Biochemist: The target is a DUF4178 domain-containing protein from Flavobacteriales: MKIKDKVYCKDIGIYSGQLTKRKNYIVEEKNAENIRIWNDEGKLRWYSDFYFSLNNEPEITSIHIDDEIENIESDAIEVSIEFSDKTKYGMTFTTPQYLDKILDKESYFSSKHFMIIKYLTEESIKSTVLKLDEQNELIENCKKYE

The starting design is a 76-residue minibinder: RREFLEKLAEALKKGDYEGVFEEMKKIADFYGLDLESIINAFETMGLDDPNRKPTDDEVEDFILMIKDMIHRKRKR

The two are predicted to dock like this:
Amino acid sequence: MKIKDKVYCKDIGIYSGQLTKRKNYIVEEKNAENIRIWNDEGKLRWYSDFYFSLNNEPEITSIHIDDEIENIESDAIEVSIEFSDKTKYGMTFTTPQYLDKILDKESYFSSKHFMIIKYLTEESIKSTVLKLDEQNELIENCKKYE
Amino acid sequence: RREFLEKLAEALKKGDYEGVFEEMKKIADFYGLDLESIINAFETMGLDDPNRKPTDDEVEDFILMIKDMIHRKRKR
Repeated sequence: MKIKDKVYCKDIGIYSGQLTKRKNYIVEEKNAENIRIWNDEGKLRWYSDFYFSLNNEPEITSIHIDDEIENIESDAIEVSIEFSDKTKYGMTFTTPQYLDKILDKESYFSSKHFMIIKYLTEESIKSTVLKLDEQNELIENCKKYE
Repeated sequence: RREFLEKLAEALKKGDYEGVFEEMKKIADFYGLDLESIINAFETMGLDDPNRKPTDDEVEDFILMIKDMIHRKRKR
């Protein structure tokens, strides 16, 4: 990265409210490990260059709810997510009430790539996916499709 | 017990240069951070001049950079 380069935030780290994922910023100053930019609050501050890239991240182009939601308070719903680079990911959304029903019959529950939310509405699922992506937590909670 | 960052901020505001260095060492040791990286951030932000009192914004910004280093260490 060079001074006056346009760089894109790939991860906001702890800087919620100061940095926005996929937003471009101009490098005003730099050293070996850090860049100085005008943040979302209009303040000139130093950040690790680890959080930035010359190329922008792919964006979500589709959030598809793969199952019919039968009970918004107690169900397990598979969700498919596609990005602008055509990569596809999947995860399961469920509720505490659904997990409680499983634990009434089983001594434990263990699964990967799932998210627990209070209500399984289309709105609550989609907003959760978008928030996870904004915070750079989405892909790590997903299974990548081939 | 996790007041090292508060003591560092206080030392910076007082212009206690040796106190600042002591607290940076403690933070590095406690959180398993590279002290050189903390010192580099300190120098990058122009806080290494014992004759200049940093602003509250400069102190806050430096503390956030240390919190960021701690955050990245925990994420691997």

Where do they meet?

Structural biologist: Mostly along the binder's helix 4, which lies across target loop residues G13, I14 and Y15, strand residues R45 and W46, and helical F50 and Y51. Binder helix 3 also reaches target N31 and W46. All structures and binding outcomes here are computed, not measured.

Biochemist: The first step is E60I+K67R+R72Y, in helix 4. E60 has no steady partner, K67 grazes target I14, and R72 rests on target F50 and Y51. Is this variant a poorer binder than the starting design?

Structural biologist: Yes, far poorer in the prediction, with no reliable placement on the target. Arginine's flexible chain and flat, charged tip may suit those rings better than tyrosine does.

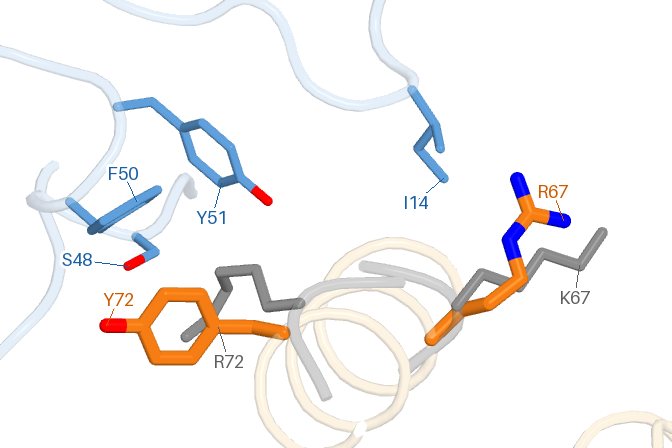
R72Y and K67R near target I14, F50 and Y51, with old side chains gray, new ones orange and target residues blue. These views use one predicted model apiece and draw its polar contacts as dashes; the text goes by what most predictions agree on, which may be fewer bonds.

Biochemist: The working design is still the original, then. D61 lies against target R45, while D68 nestles among target I14, Y15 and Y51, hydrogen-bonding to Y51. With D61Y+D68Y+R72W, is binding tightened or loosened?

Structural biologist: Greatly loosened, by the look of the model, which finds no convincing complex. Three large rings may crowd the interface.

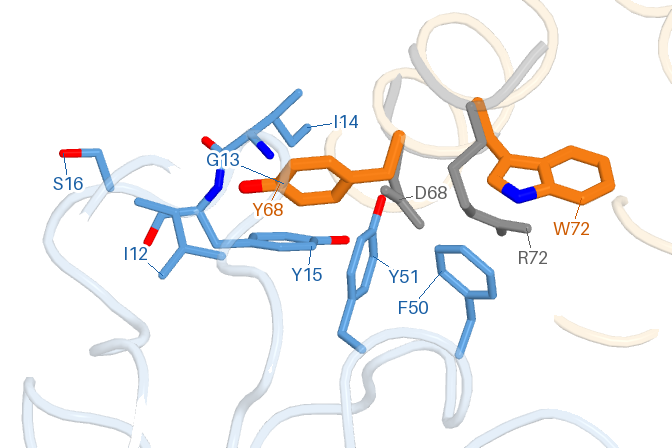
R72W and D68Y, overlaid on the earlier pose, near target I14, Y15, F50 and Y51.

Biochemist: M65 leans on target W46, and K75, in the binder's tail, brushes target D11. Hypothetically, would M65D+R72Q+K75E make binding worse or better?

Structural biologist: Much worse, as predicted, and the docking is uncertain. Plausibly aspartate makes a poor cover for tryptophan, and target D11 repels the glutamate.

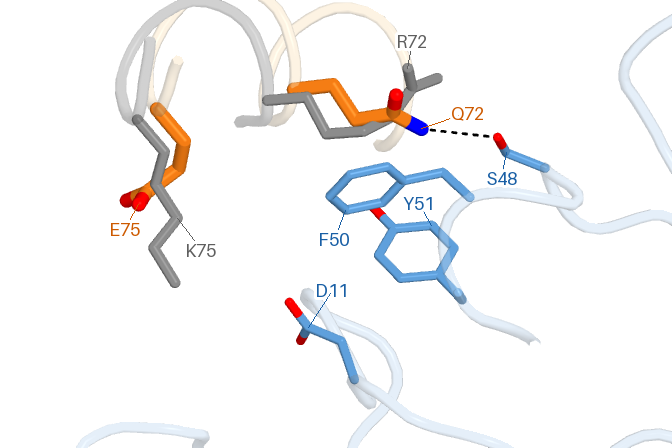
R72Q and K75E near target D11, F50 and Y51.

Biochemist: T44, in helix 3, hydrogen-bonds to target N31 and touches W46; H71 sits against target G13 and I14. If we introduced T44F+D68L+H71F, should we expect improvement?

Structural biologist: No, expect a steep decline, with no trustworthy arrangement. These hydrophobic side chains cannot hydrogen-bond, and the phenylalanines may be too bulky.

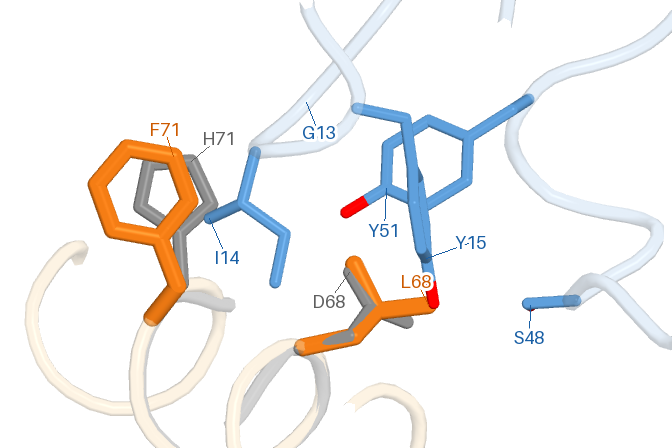
H71F and D68L, overlaid on the earlier pose, near target G13, I14, Y15 and Y51.

Biochemist: N40, in helix 3, skims target N31, E33 and N34. If N40V+E60G+D68I went in, would the complex be more or less stable?

Structural biologist: Far less stable, computationally, with no clear binding mode. Isoleucine cannot supply D68's hydrogen bond, and glycine may weaken helix 4.

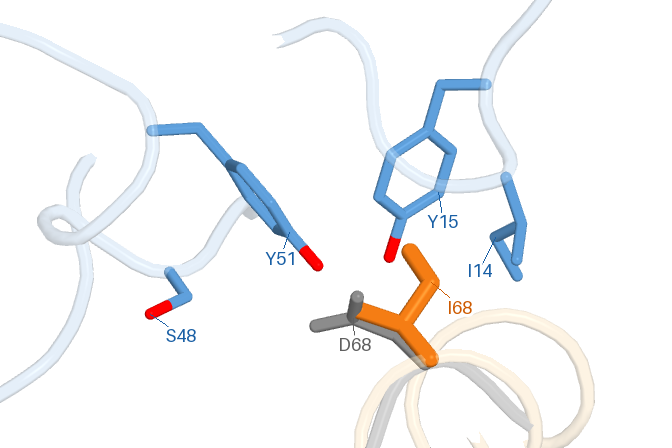
D68I, overlaid on the earlier pose, near target I14, Y15 and Y51.

Biochemist: Suppose someone swapped in F4L+L5D+T44S. F4 and L5, in helix 1, make no lasting target contact. Would that be an upgrade?

Structural biologist: No, a predicted downgrade. S44 keeps the links to target N31 and W46, so contacts don't explain it. Aspartate replacing leucine might disturb the binder's own fold.

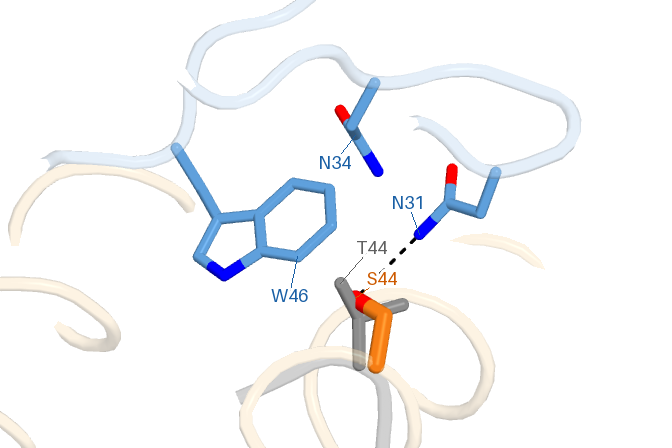
T44S near target N31, N34 and W46.

Biochemist: Next is D57E+D61E+L64E, along helix 4. D57 only just reaches target R45, D61 rests against it, and L64 grazes target I14, Y15, Q18 and R45. Is this a poorer binder?

Structural biologist: No, it is predicted to be better, and becomes the working design. E57 forms salt bridges with target K43 and R45. E61 stays against R45 and hydrogen-bonds to the target's W46 backbone, while E64 bonds to target Q18 and pairs with R45. Glutamate's reach and charge seem to suit this basic patch, though the replacements share the credit.

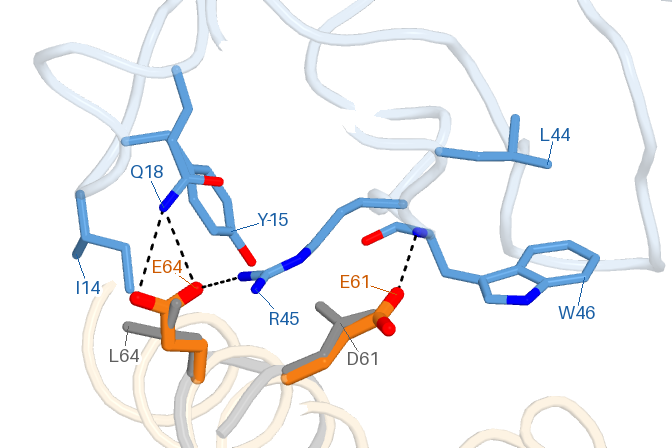
L64E and D61E near target Q18, R45 and W46.

Biochemist: On that design, T44S+E61D+H71S alters residues touching target N31, W46, R45, G13 and I14. Is binding tightened or loosened?

Structural biologist: Loosened, the model suggests, despite several added contacts, including a backbone hydrogen bond from S44 to target W46. D61 gains a salt bridge to target R45 but loses the W46 backbone bond, and S71 hardly reaches target I14. Shortening those two may cost more than is gained.

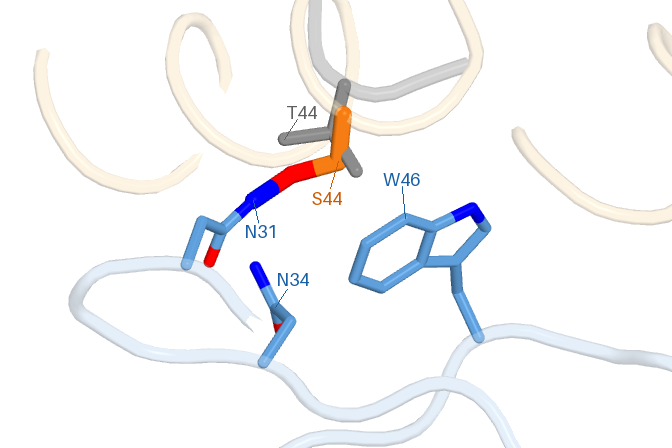
T44S near target N31, N34 and W46.

Biochemist: Would K67W+D68I+R72H make binding worse or better? Those positions face target I14, Y15, F50 and Y51.

Structural biologist: Much worse in the calculation, which cannot place the binder with confidence. Losing both D68 and R72, the partners of target Y51, is a plausible cause.

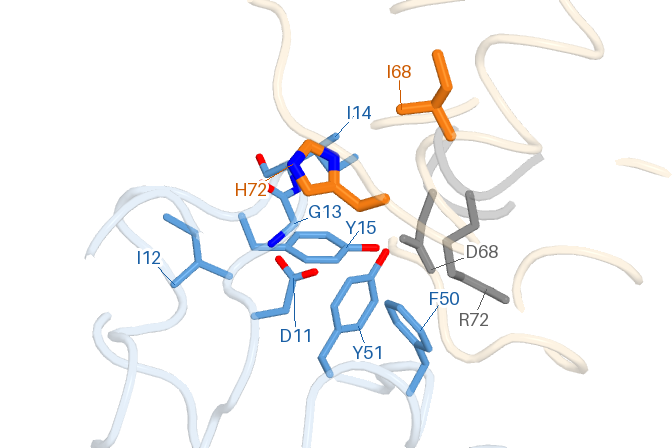
R72H and D68I near target I14, Y15, F50 and Y51.

Biochemist: E61, E64 and D68 hydrogen-bond to target W46, Q18 and Y51, respectively. Should we expect improvement from E61F+E64S+D68N?

Structural biologist: No, expect a large decline, and no dependable structure of the complex. Three negative charges disappear, two beside target R45, which probably matters.

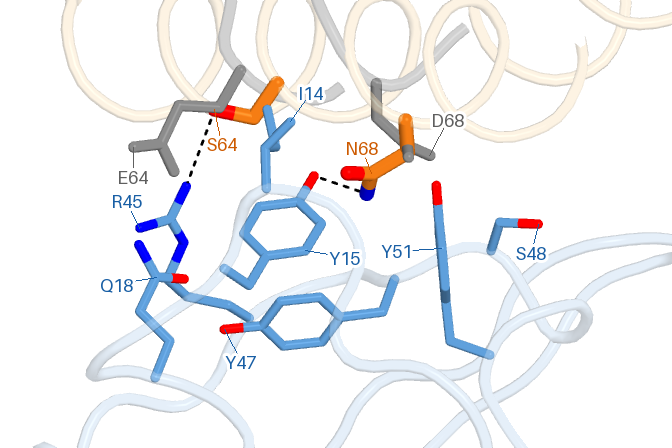
D68N and E64S near target Y15, Q18, R45 and Y51.

Biochemist: N40 lightly touches target E33, K67 brushes target I14, and E61 holds target R45 and W46. With N40Q+E61A+K67F, is the complex more or less stable?

Structural biologist: Less stable, as modelled. Q40 has no steady partner and F67 still only brushes I14. A61 touches R45 but cannot make the hydrogen bond to W46, a likely cost.

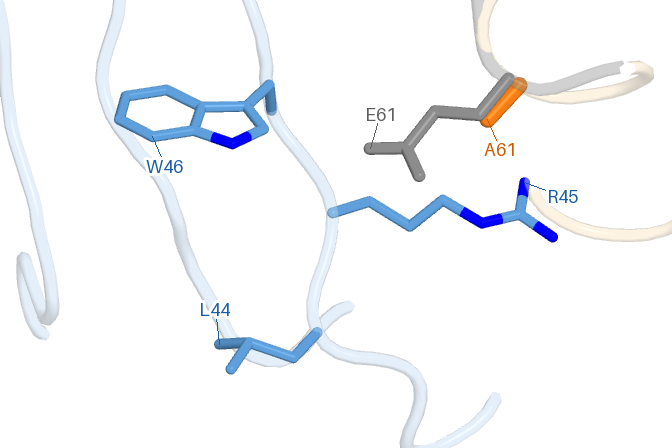
E61A near target L44, R45 and W46.

Biochemist: S37, in helix 3, grazes target E33. Would S37D+E61D+D68E, which also resizes the acids facing target R45 and Y51, be an upgrade?

Structural biologist: No, a major predicted downgrade, leaving the binder's position unresolved. Length may matter as well as charge at 61 and 68, and D37 could repel target E33.

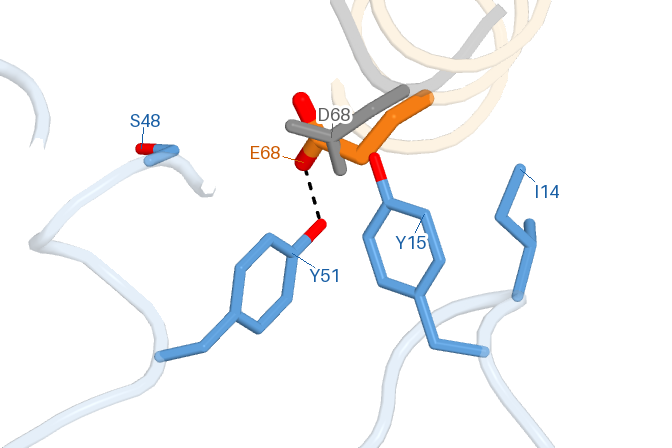
D68E near target I14, Y15 and Y51.

Biochemist: E57 pairs with target K43 and R45, H71 meets target G13 and I14, and R72 meets target F50 and Y51. Is E57Q+H71F+R72W a poorer binder?

Structural biologist: Yes, far poorer by prediction, with no credible docking. Glutamine cannot form salt bridges, and the larger rings may fit badly.

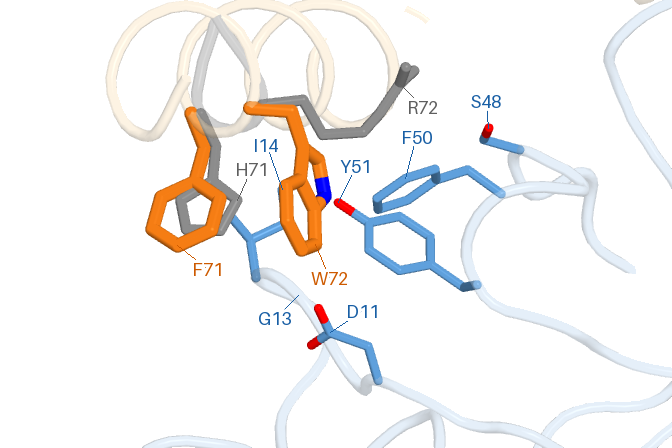
H71F and R72W, overlaid on the earlier pose, near target G13, I14, F50 and Y51.

Biochemist: T44 bonds to target N31 and touches W46, M45 skims target W46, and K75 now brushes target N136. With T44A+M45V+K75R, is binding tightened or loosened?

Structural biologist: Tightened, by the look of the prediction, so this becomes the working design. R75 forms salt bridges with target D11 and E137 and bonds to the target's Q135 backbone. A44 gives up the N31 side-chain bond but lies against W46 with a backbone hydrogen bond; V45 still only skims it. Binder N40 gains a bond to target E33, though binder D34 comes near that like charge. E64 adds contact with target Y15 and loses its R45 salt bridge. Arginine's ability to span two acids may help, but its contribution isn't isolated.

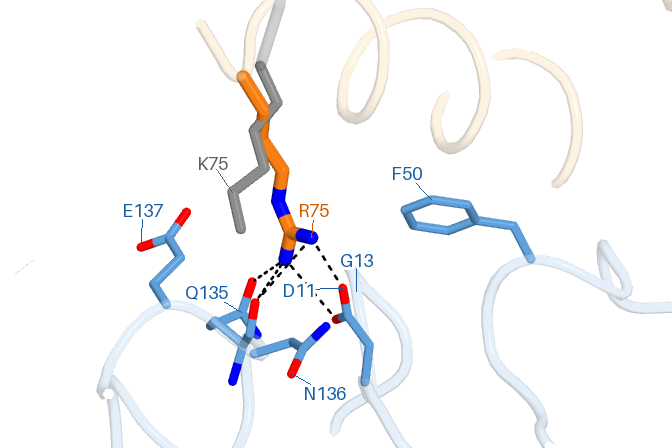
K75R near target D11, Q135 and E137.

Biochemist: V45 skims target W46, E64 meets target Y15 and Q18, and D68 still bonds to target Y51. Would V45I+E64Q+D68S make binding worse or better?

Structural biologist: Worse, in the model. I45 sits closer against W46, Q64 keeps the Q18 bond, and S68 hydrogen-bonds to both tyrosines. But binder R75 loses target Q135 and E137. That loss, or the removal of two charges, may outweigh the gains.

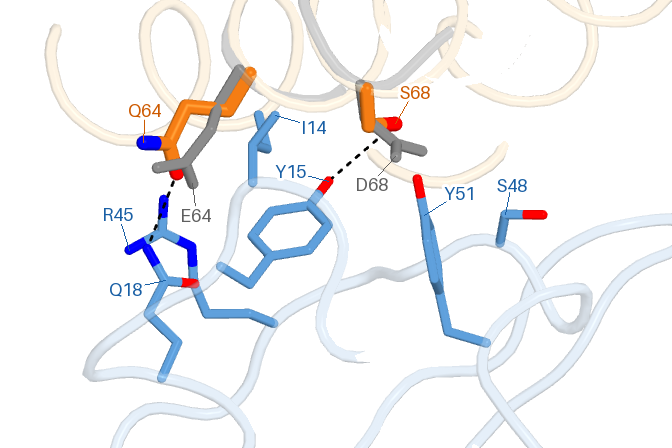
D68S and E64Q near target Y15, Q18 and Y51.

Biochemist: R76, at the binder's tip, has no steady partner; V45 and E61 both meet target W46. Should we expect improvement from V45I+E61L+R76L?

Structural biologist: No, expect a sharp decline. I45 only grazes W46, and L76 finds no partner. L61 still lies against target R45 but loses the W46 backbone bond, again suggesting that contact with R45 is not enough.

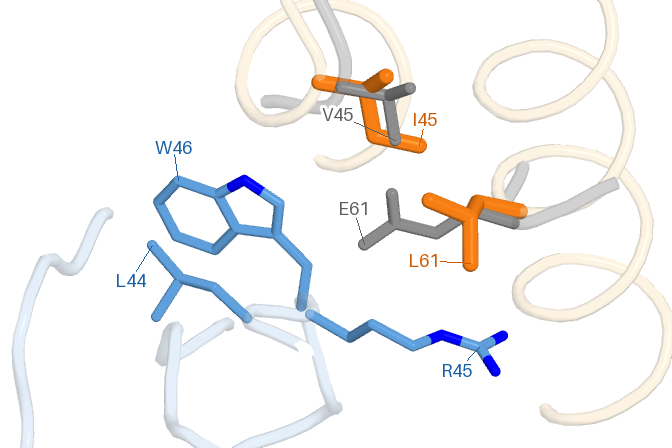
E61L and V45I near target R45 and W46.

Biochemist: A44 sits on target W46, D68 bonds to target Y51, and R75 bridges target D11 and E137. With A44P+D68N+R75K, is the complex more or less stable?

Structural biologist: Much less stable, as computed. P44 and N68 keep the old contacts, and N68 adds a bond to the target's I14 backbone. K75 retains only D11. Losing E137 and Q135 may hurt, as may proline in a helix, but contacts alone hardly explain so large a drop.

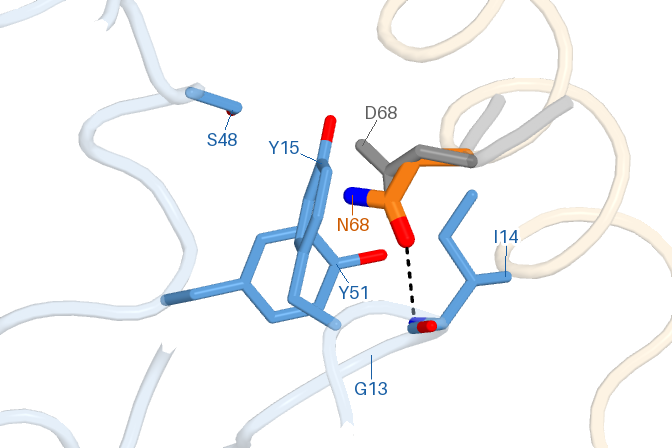
D68N near target I14, Y15 and Y51.

Biochemist: Which design is best overall?

Structural biologist: The one combining D57E+D61E+L64E with T44A+M45V+K75R, confidently modelled and predicted to bind far better than the start: RREFLEKLAEALKKGDYEGVFEEMKKIADFYGLDLESIINAFEAVGLDDPNRKPTDEEVEEFIEMIKDMIHRKRRR

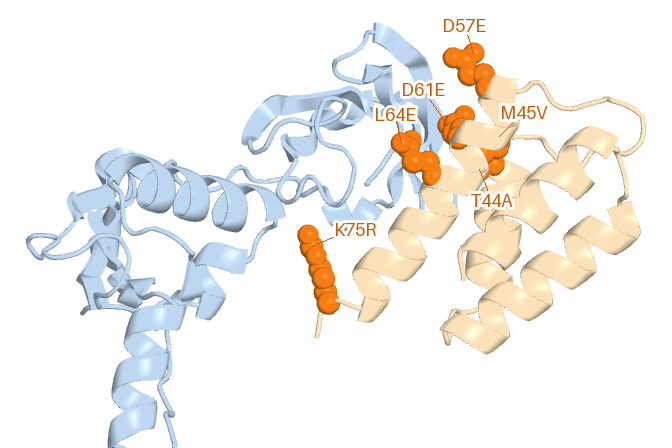
The final complex, target pale blue and binder pale orange, with side chains that differ from the start as orange spheres.

Biochemist: So what does this target want from a binder?

Structural biologist: The predictions favor glutamates at 61 and 64, reaching target R45, the W46 backbone, Y15 and Q18. Glutamate at 57 accompanies them, though its salt bridges are not evident in the final model. They favor small A44 and hydrophobic M65 against target W46, with S37 and N40 bonding to target E33. Further along, they favor D68 bonding to target Y51, H71 against target G13 and I14, R72 on target F50 and Y51, and R75 between target D11 and E137.

They disfavor shortening or neutralizing E61, replacing D68 even with close relatives, and putting phenylalanine at 71 or aromatic rings at 72. Since every step changes three residues, these preferences are inferred from combinations.